# Recognition of a GIY-YIG domain by a minibinder

An arginine projecting from a helix, beside a set of tyrosine-bearing strands, marked the site on the target, a GIY-YIG domain-containing protein from Lactobacillaceae. A 94-residue minibinder was modelled against it. All structures and binding effects here were computed, and are plausible estimates rather than measurements.

Target: MSDHYFFYVLLCADHTLYGGFTNDVAHRFHQHEIGKGAKYTRVKSRHPLKLIYSQAFDTKSAALKAEHAFKHQPRSQKIVFLAQHGVVVE

Starting binder: DNNDFKGLSVLFENIVGLEIRAFDKGKLIREQTVKRKLSLAEIRSLIIDNIDKSPDGNDYELVAYLTYEDGYDWEIEYRSSKSKVKKFFEEILQ

Predicted complex (target, then binder):
């Protein structure tokens, strides 16, 4: 069984962004959709959620650092990062 | 797979909240929330203790939500056999 490490970004209905780390993006996104995710994504008015970005890494360290860096910056910089990776958020 | 103490250990500084959720075969079986300043050692102890108290299985998942003093958060989720989940968290929490 190969280990895959992902950084991912959700777009919430209130236009906010949520970043996370997982080894199974489809599973984790479904958990968020059904209210078993983070407290942030369990708020009903933030639904529906959209999985707008995911990035695979060969090491857990690289994926964790990517998530941390994404989450530890202001929204304007998050939008620049996403745009640089082909994802436009209004 | 990473042993950069300076790079990873520094990411666990200034943590003021930890929420742990554990799932067995997709069902939530354990959760714990701690709202205080936590060291890396305390974070490791809390996470590993929750794993050790969980039943063995091949479809186990642990999610750790970390809250920083400045209000930012960090999510770490891993899903595998219980032994592999434990090994994953032991490696990143060194």
């Amino acid at each position: 069984m190969s280990d895959h490490y992902f950084f991912y970004v959700l777009l919430c209905a209130d236009h906010t962004l949520y970043g996370g780390f997982t080894n199974d993006v489809a599973h984790r996104f479904h958990q968020h959709e059904i209210g078993k995710g983070a407290k942030y994504t369990r708020v009903k008015s933030r639904h529906p959620l959209k999985l707008i970005y995911s990035q695979a890494f060969d090491t857990k360290s690289a994926a964790l650092k990517a998530e941390h860096a994404f989450k530890h910056q202001p929204r304007s910089q998050k939008i620049v990062f996403l745009a640089q990776h082909g994802v436009v958020v209004e | 797979d990473n042993n950069d103490f300076k790079g990873l250990s520094v990411l666990f500084e200034n943590i003021v909240g930890l929420e742990i959720r554990a799932f067995d075969k997709g069902k939530l079986i354990r959760e714990q929330t701690v709202k205080r300043k936590l060291s890396l050692a305390e974070i490791r102890s809390l996470i590993i203790d929750n794993i050790d108290k969980s039943p063995d299985g091949n479809d186990y998942e642990l999610v750790a939500y970390l809250t920083y003093e400045d209000g930012y958060d960090w999510e770490i989720e891993y899903r595998s056999s219980k032994s592999k989940v434990k090994k994953f968290f032991e490696e990143i929490l060194q």

That arginine, target R28, met binder strands 3 and 4, while binder helices 1 and 3 rested against a target helix carrying K60, L64 and H68. Each mutant was made from, and compared with, the best design so far, and only improvements were carried forward.

(1) E75K changed a strand 4 glutamate that paired with target R28 and hydrogen-bonded to target Y8, Y18 and, through its backbone, E67. Predicted affinity worsened greatly. The mutant could not be placed reliably, probably because lysine brought a positive charge up to the arginine.

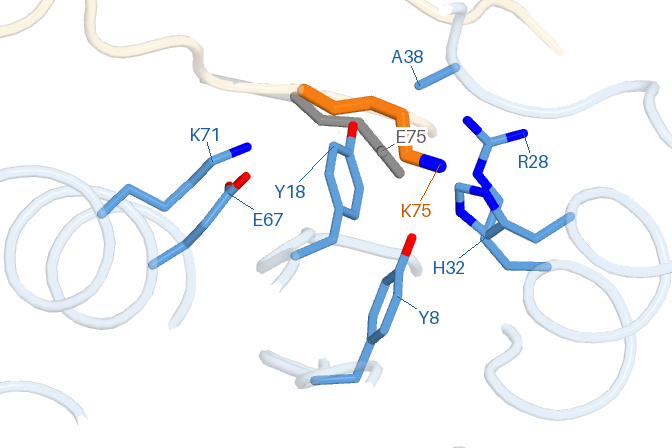
E75K laid onto the earlier pose, with the old side chain gray, the new one orange and target residues, including Y8, Y18 and R28, blue. These views use one predicted model apiece and draw its polar contacts as dashes; a bond that most other predictions lack is treated as absent in the text.

(2) V63Y enlarged a strand 3 valine lying against target R28. Modelled binding was essentially preserved. The tyrosine also reached target A38 and the K39 backbone, but binder Y65 lost its hold on target R28 and A38, suggesting an even exchange.

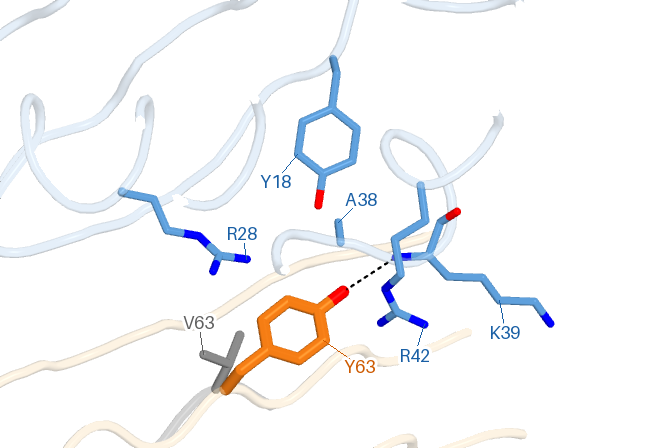
V63Y with target R28, A38 and K39.

(3) E91R reversed a helix 3 charge that formed a salt bridge with target K60. With this change, the predicted complex was weaker. The arginine only grazed the lysine, and the lost attraction was the likely cost.

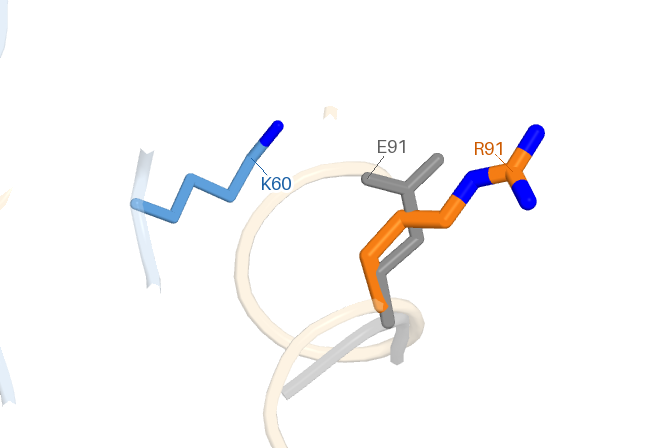
E91R with target K60.

(4) L11K replaced a helix 1 leucine resting on target H68. All told, the mutant was predicted to bind more weakly. Lysine touched the same histidine, so the contacts gave no explanation, though partly burying a charge may have been costly.

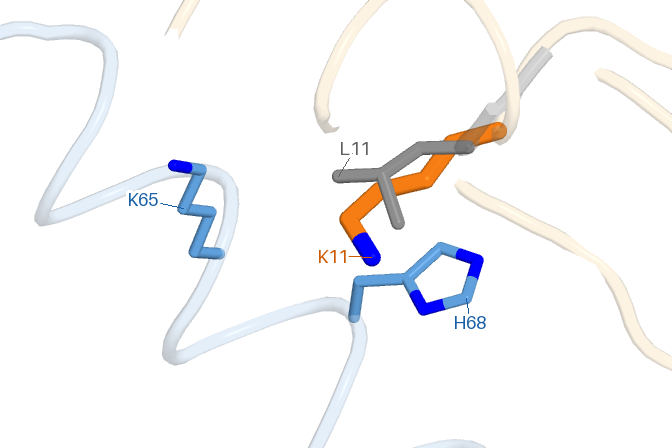
L11K with target K65 and H68.

(5) E75Q put an amide in place of the acid linking target Y8, Y18 and R28. Computed affinity fell sharply. Glutamine hydrogen-bonded to target Y8, R28, H32 and the A38 backbone, but these bonds apparently could not make up for losing the salt bridge and the contacts with target Y18 and E67.

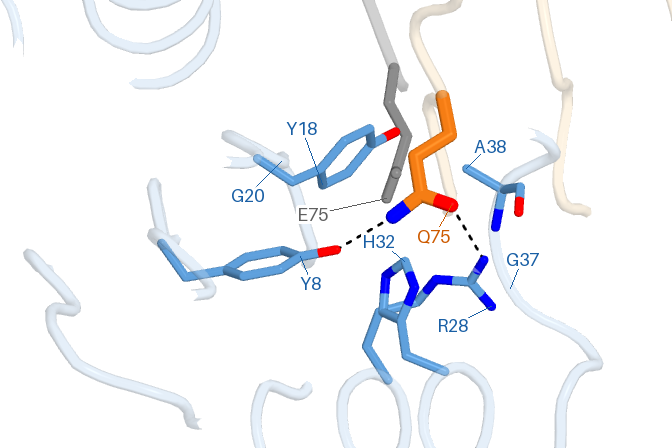
E75Q with target Y8, Y18, R28 and H32.

(6) F88Y added a hydroxyl to a helix 3 ring nestled among target Y5, F21 and K60. Predicted binding was greatly diminished. The ring lost target Y5, and binder R21 and G26 lost hydrogen bonds to the target's K36 loop. The hydroxyl probably suited this largely nonpolar patch poorly.

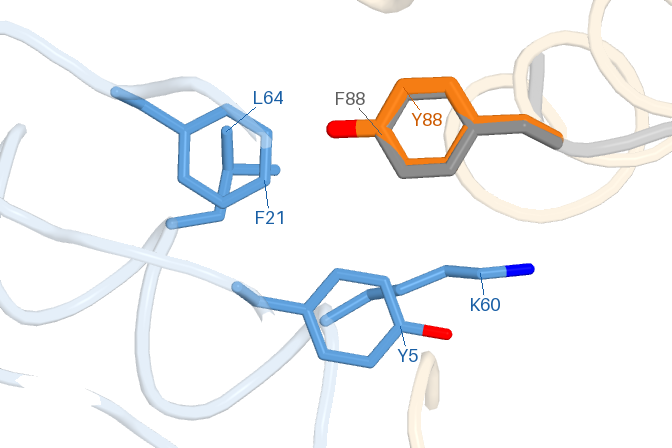
F88Y with target Y5, F21 and K60.

(7) E61L replaced a strand 3 glutamate hydrogen-bonded to target H27 and Q31. When leucine was introduced, the modelled complex was much weaker. It scarcely met either partner, and binder Y65 lost its hydrogen bonds to target R28 and A38. A bulky nonpolar group may have disturbed this polar region.

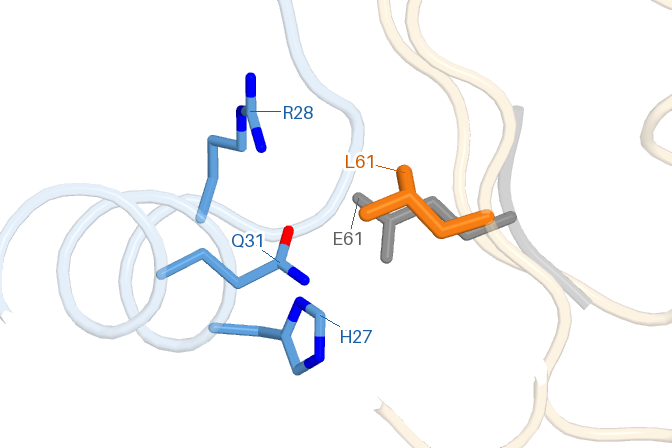
E61L with target H27, R28 and Q31.

(8) R79N changed a strand 4 arginine that paired with target D24, lay against H27 and bonded through its backbone to N23. Overall, the mutant was expected to bind much as before. Asparagine lost only the salt bridge and added a hydrogen bond to target N23, so the charge seemed dispensable.

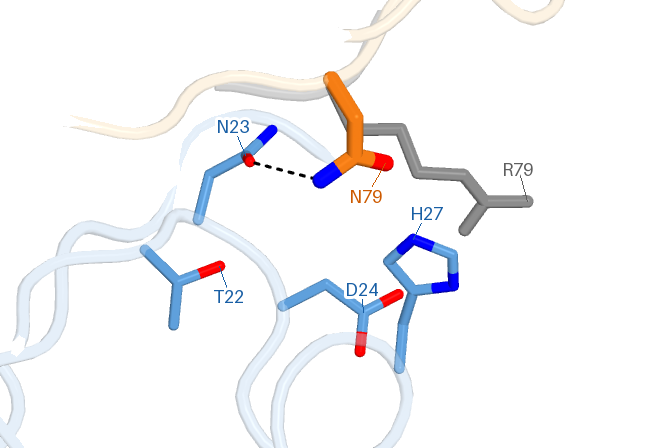
R79N with target N23, D24 and H27.

(9) F23T removed a strand 1 ring that brushed target Q31 and K36. Predicted affinity was roughly maintained. Threonine made no lasting contact, and binder R21 lost its bonds to the target backbone, suggesting that this edge contributed little.

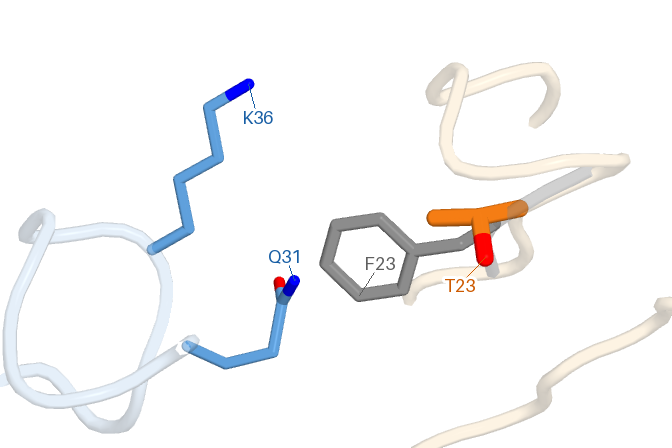
F23T with target Q31 and K36.

(10) E61A truncated the glutamate bonded to target H27 and Q31. Computed binding was about preserved. Alanine had no steady partner, so those bonds appeared optional, and leucine's penalty more likely came from its nonpolar bulk.

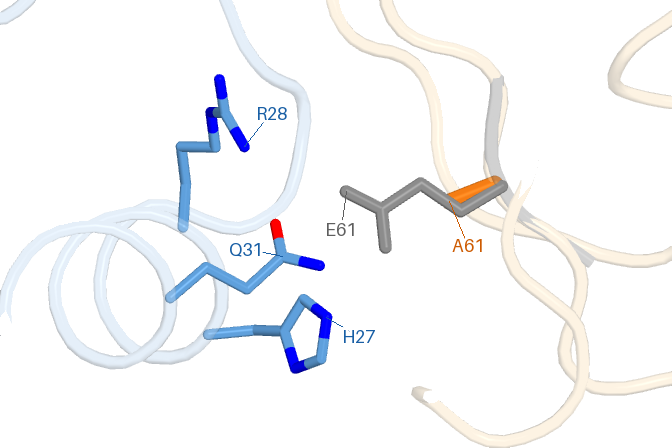
E61A with target H27, R28 and Q31.

(11) E75M substituted a flexible nonpolar chain for the acid held by target Y8, Y18 and R28. With methionine there, the predicted complex was far weaker. It rested only on target A38, presumably leaving the pocket's polar groups unsatisfied.

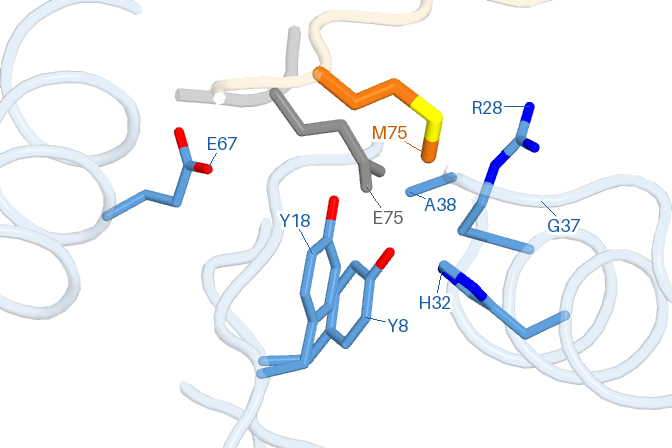
E75M with target Y8, Y18, R28 and A38.

(12) E77A shortened a strand 4 glutamate that hydrogen-bonded to target T22 and leaned on R28. All told, the mutant was predicted to bind far more strongly. Alanine still touched target R28 and formed a backbone-to-backbone hydrogen bond with target F21. The smaller side chain probably let the two strands pair more closely. This became the best design so far.

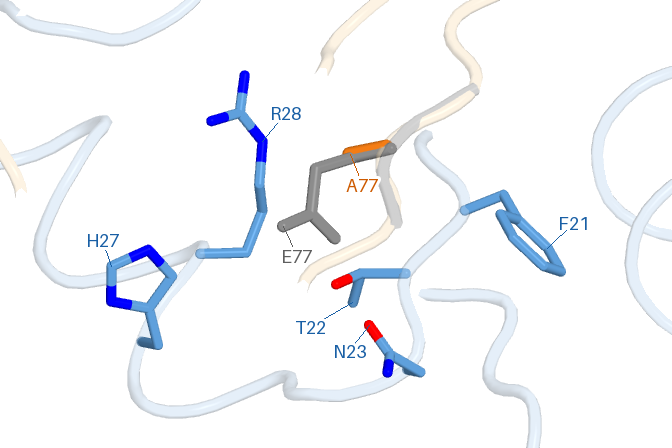
E77A with target F21, T22 and R28.

(13) Y78A, made with E77A in place, removed a strand 4 ring lying on target Y5 and N23. Modelled affinity worsened greatly. Alanine merely skimmed target T22 and N23, and the binder shifted, suggesting that the ring had helped to seat it.

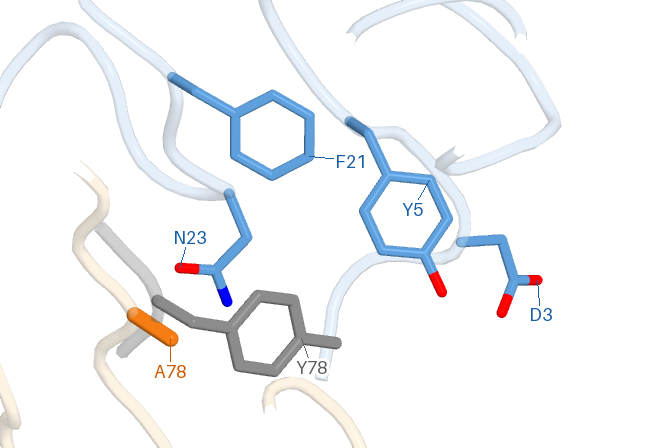
Y78A with target D3, Y5, F21 and N23.

(14) E75D shortened by one carbon the acid contacting target Y8, Y18, G20 and R28. Predicted binding was diminished. Aspartate kept target Y18, the salt bridge and the backbone bond to target E67, and paired with the target F21 backbone. It lost target Y8 and G20, however, so reach seemed to matter alongside charge.

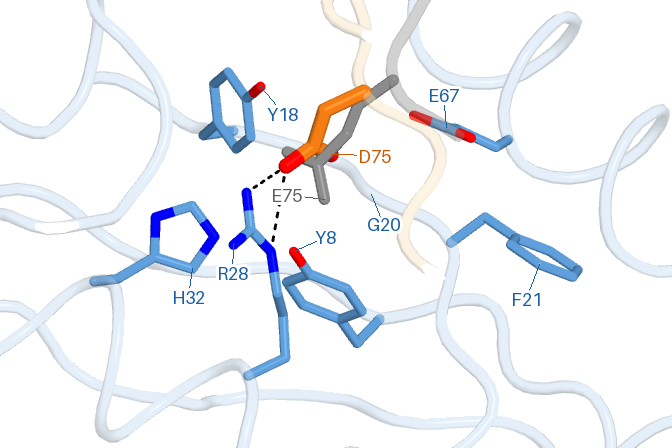
E75D with target Y8, Y18, G20 and R28.

(15) W74M replaced a strand 4 tryptophan that covered target L64, E67 and H68 and hydrogen-bonded to E67. When methionine was introduced, the computed complex was tighter. It lay against target E67 and H68, while binder L11 took up contact with target L64. A slimmer, flexible chain may have fitted better against the helix. Carrying E77A and W74M, this became the best design so far.

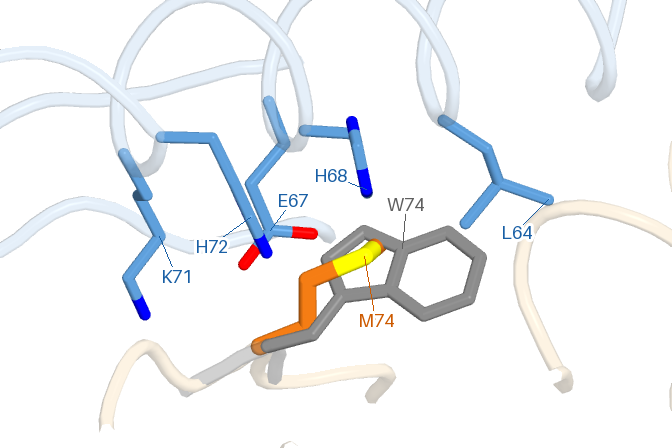
W74M with target L64, E67 and H68.

(16) E75Y replaced the glutamate, whose partners now included target H32 as well as Y8, Y18 and R28. On balance, the mutant was predicted to bind more weakly. Tyrosine kept the backbone bonds, lay against target Y18 and H32, and hydrogen-bonded to target R28 and the A38 backbone, which binder Y65 released. This probably repaid only part of the lost salt bridge and carboxylate hydrogen bonds.

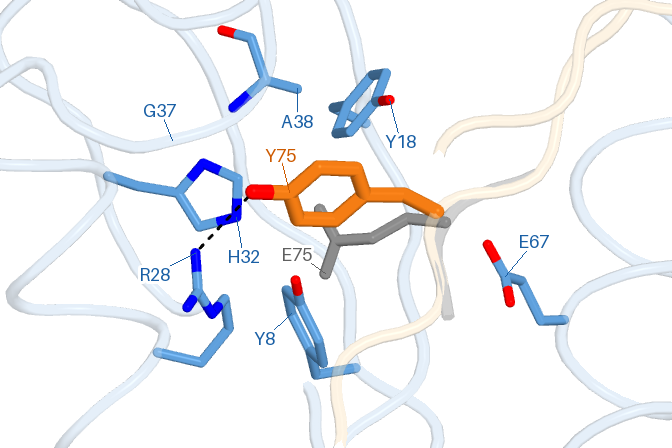
E75Y with target Y18, R28, H32 and A38.

(17) G7H gave a side chain to a loop glycine in faint contact with target K65. Computed affinity was about maintained. Histidine was equally peripheral, and new contacts from binder D4 and F5 to target S61 and K60 apparently added little.

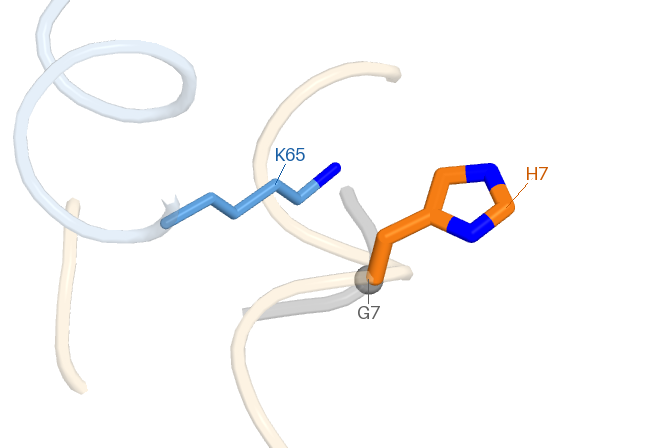
G7H with target K65.

(18) R79V exchanged the arginine touching target N23, D24 and H27 for a short, branched residue. Predicted binding was essentially preserved. Valine touched all three without a salt bridge and, like asparagine, kept the backbone bond to target N23, which likely mattered more than charge.

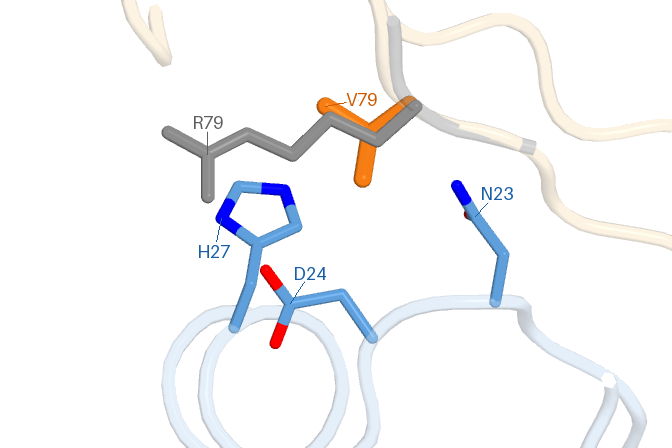
R79V with target N23, D24 and H27.

The best design overall carried E77A and W74M. Its interface was confidently modelled, and its predicted binding was far better than that of the start.

Final binder: DNNDFKGLSVLFENIVGLEIRAFDKGKLIREQTVKRKLSLAEIRSLIIDNIDKSPDGNDYELVAYLTYEDGYDMEIAYRSSKSKVKKFFEEILQ

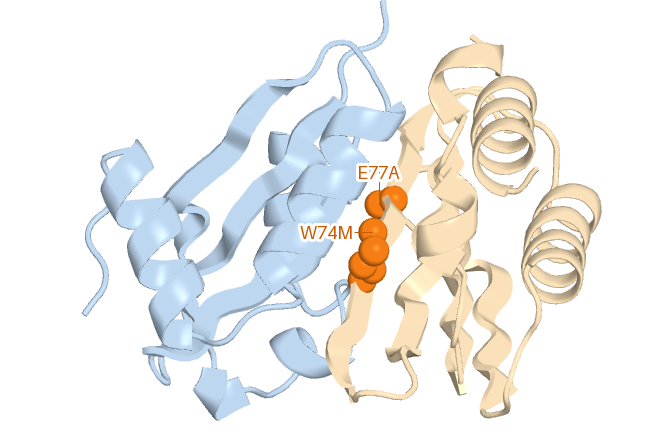
The final complex, with the target pale blue, the binder pale orange and the changed side chains, M74 and A77, as orange spheres.

The predictions favored an interface built around binder strand 4. Position 75 called for glutamate, with the charge to pair with target R28 and the reach to bond to target Y8, Y18 and H32. Small alanine suited position 77, beside the target strand, and flexible methionine suited position 74, against the target helix. Support came from the binder's aromatic Y78 and F88 near target Y5, nonpolar L11 on target H68, and acidic E91 opposite target K60.

Binder positions 7, 23, 63 and 79 tolerated the changes tried, and position 61 accepted alanine. The predictions disfavored every replacement tried for E75, loss of the ring at 78, a hydroxyl on the ring at 88, leucine at 61, and positive charge at 11 or 91.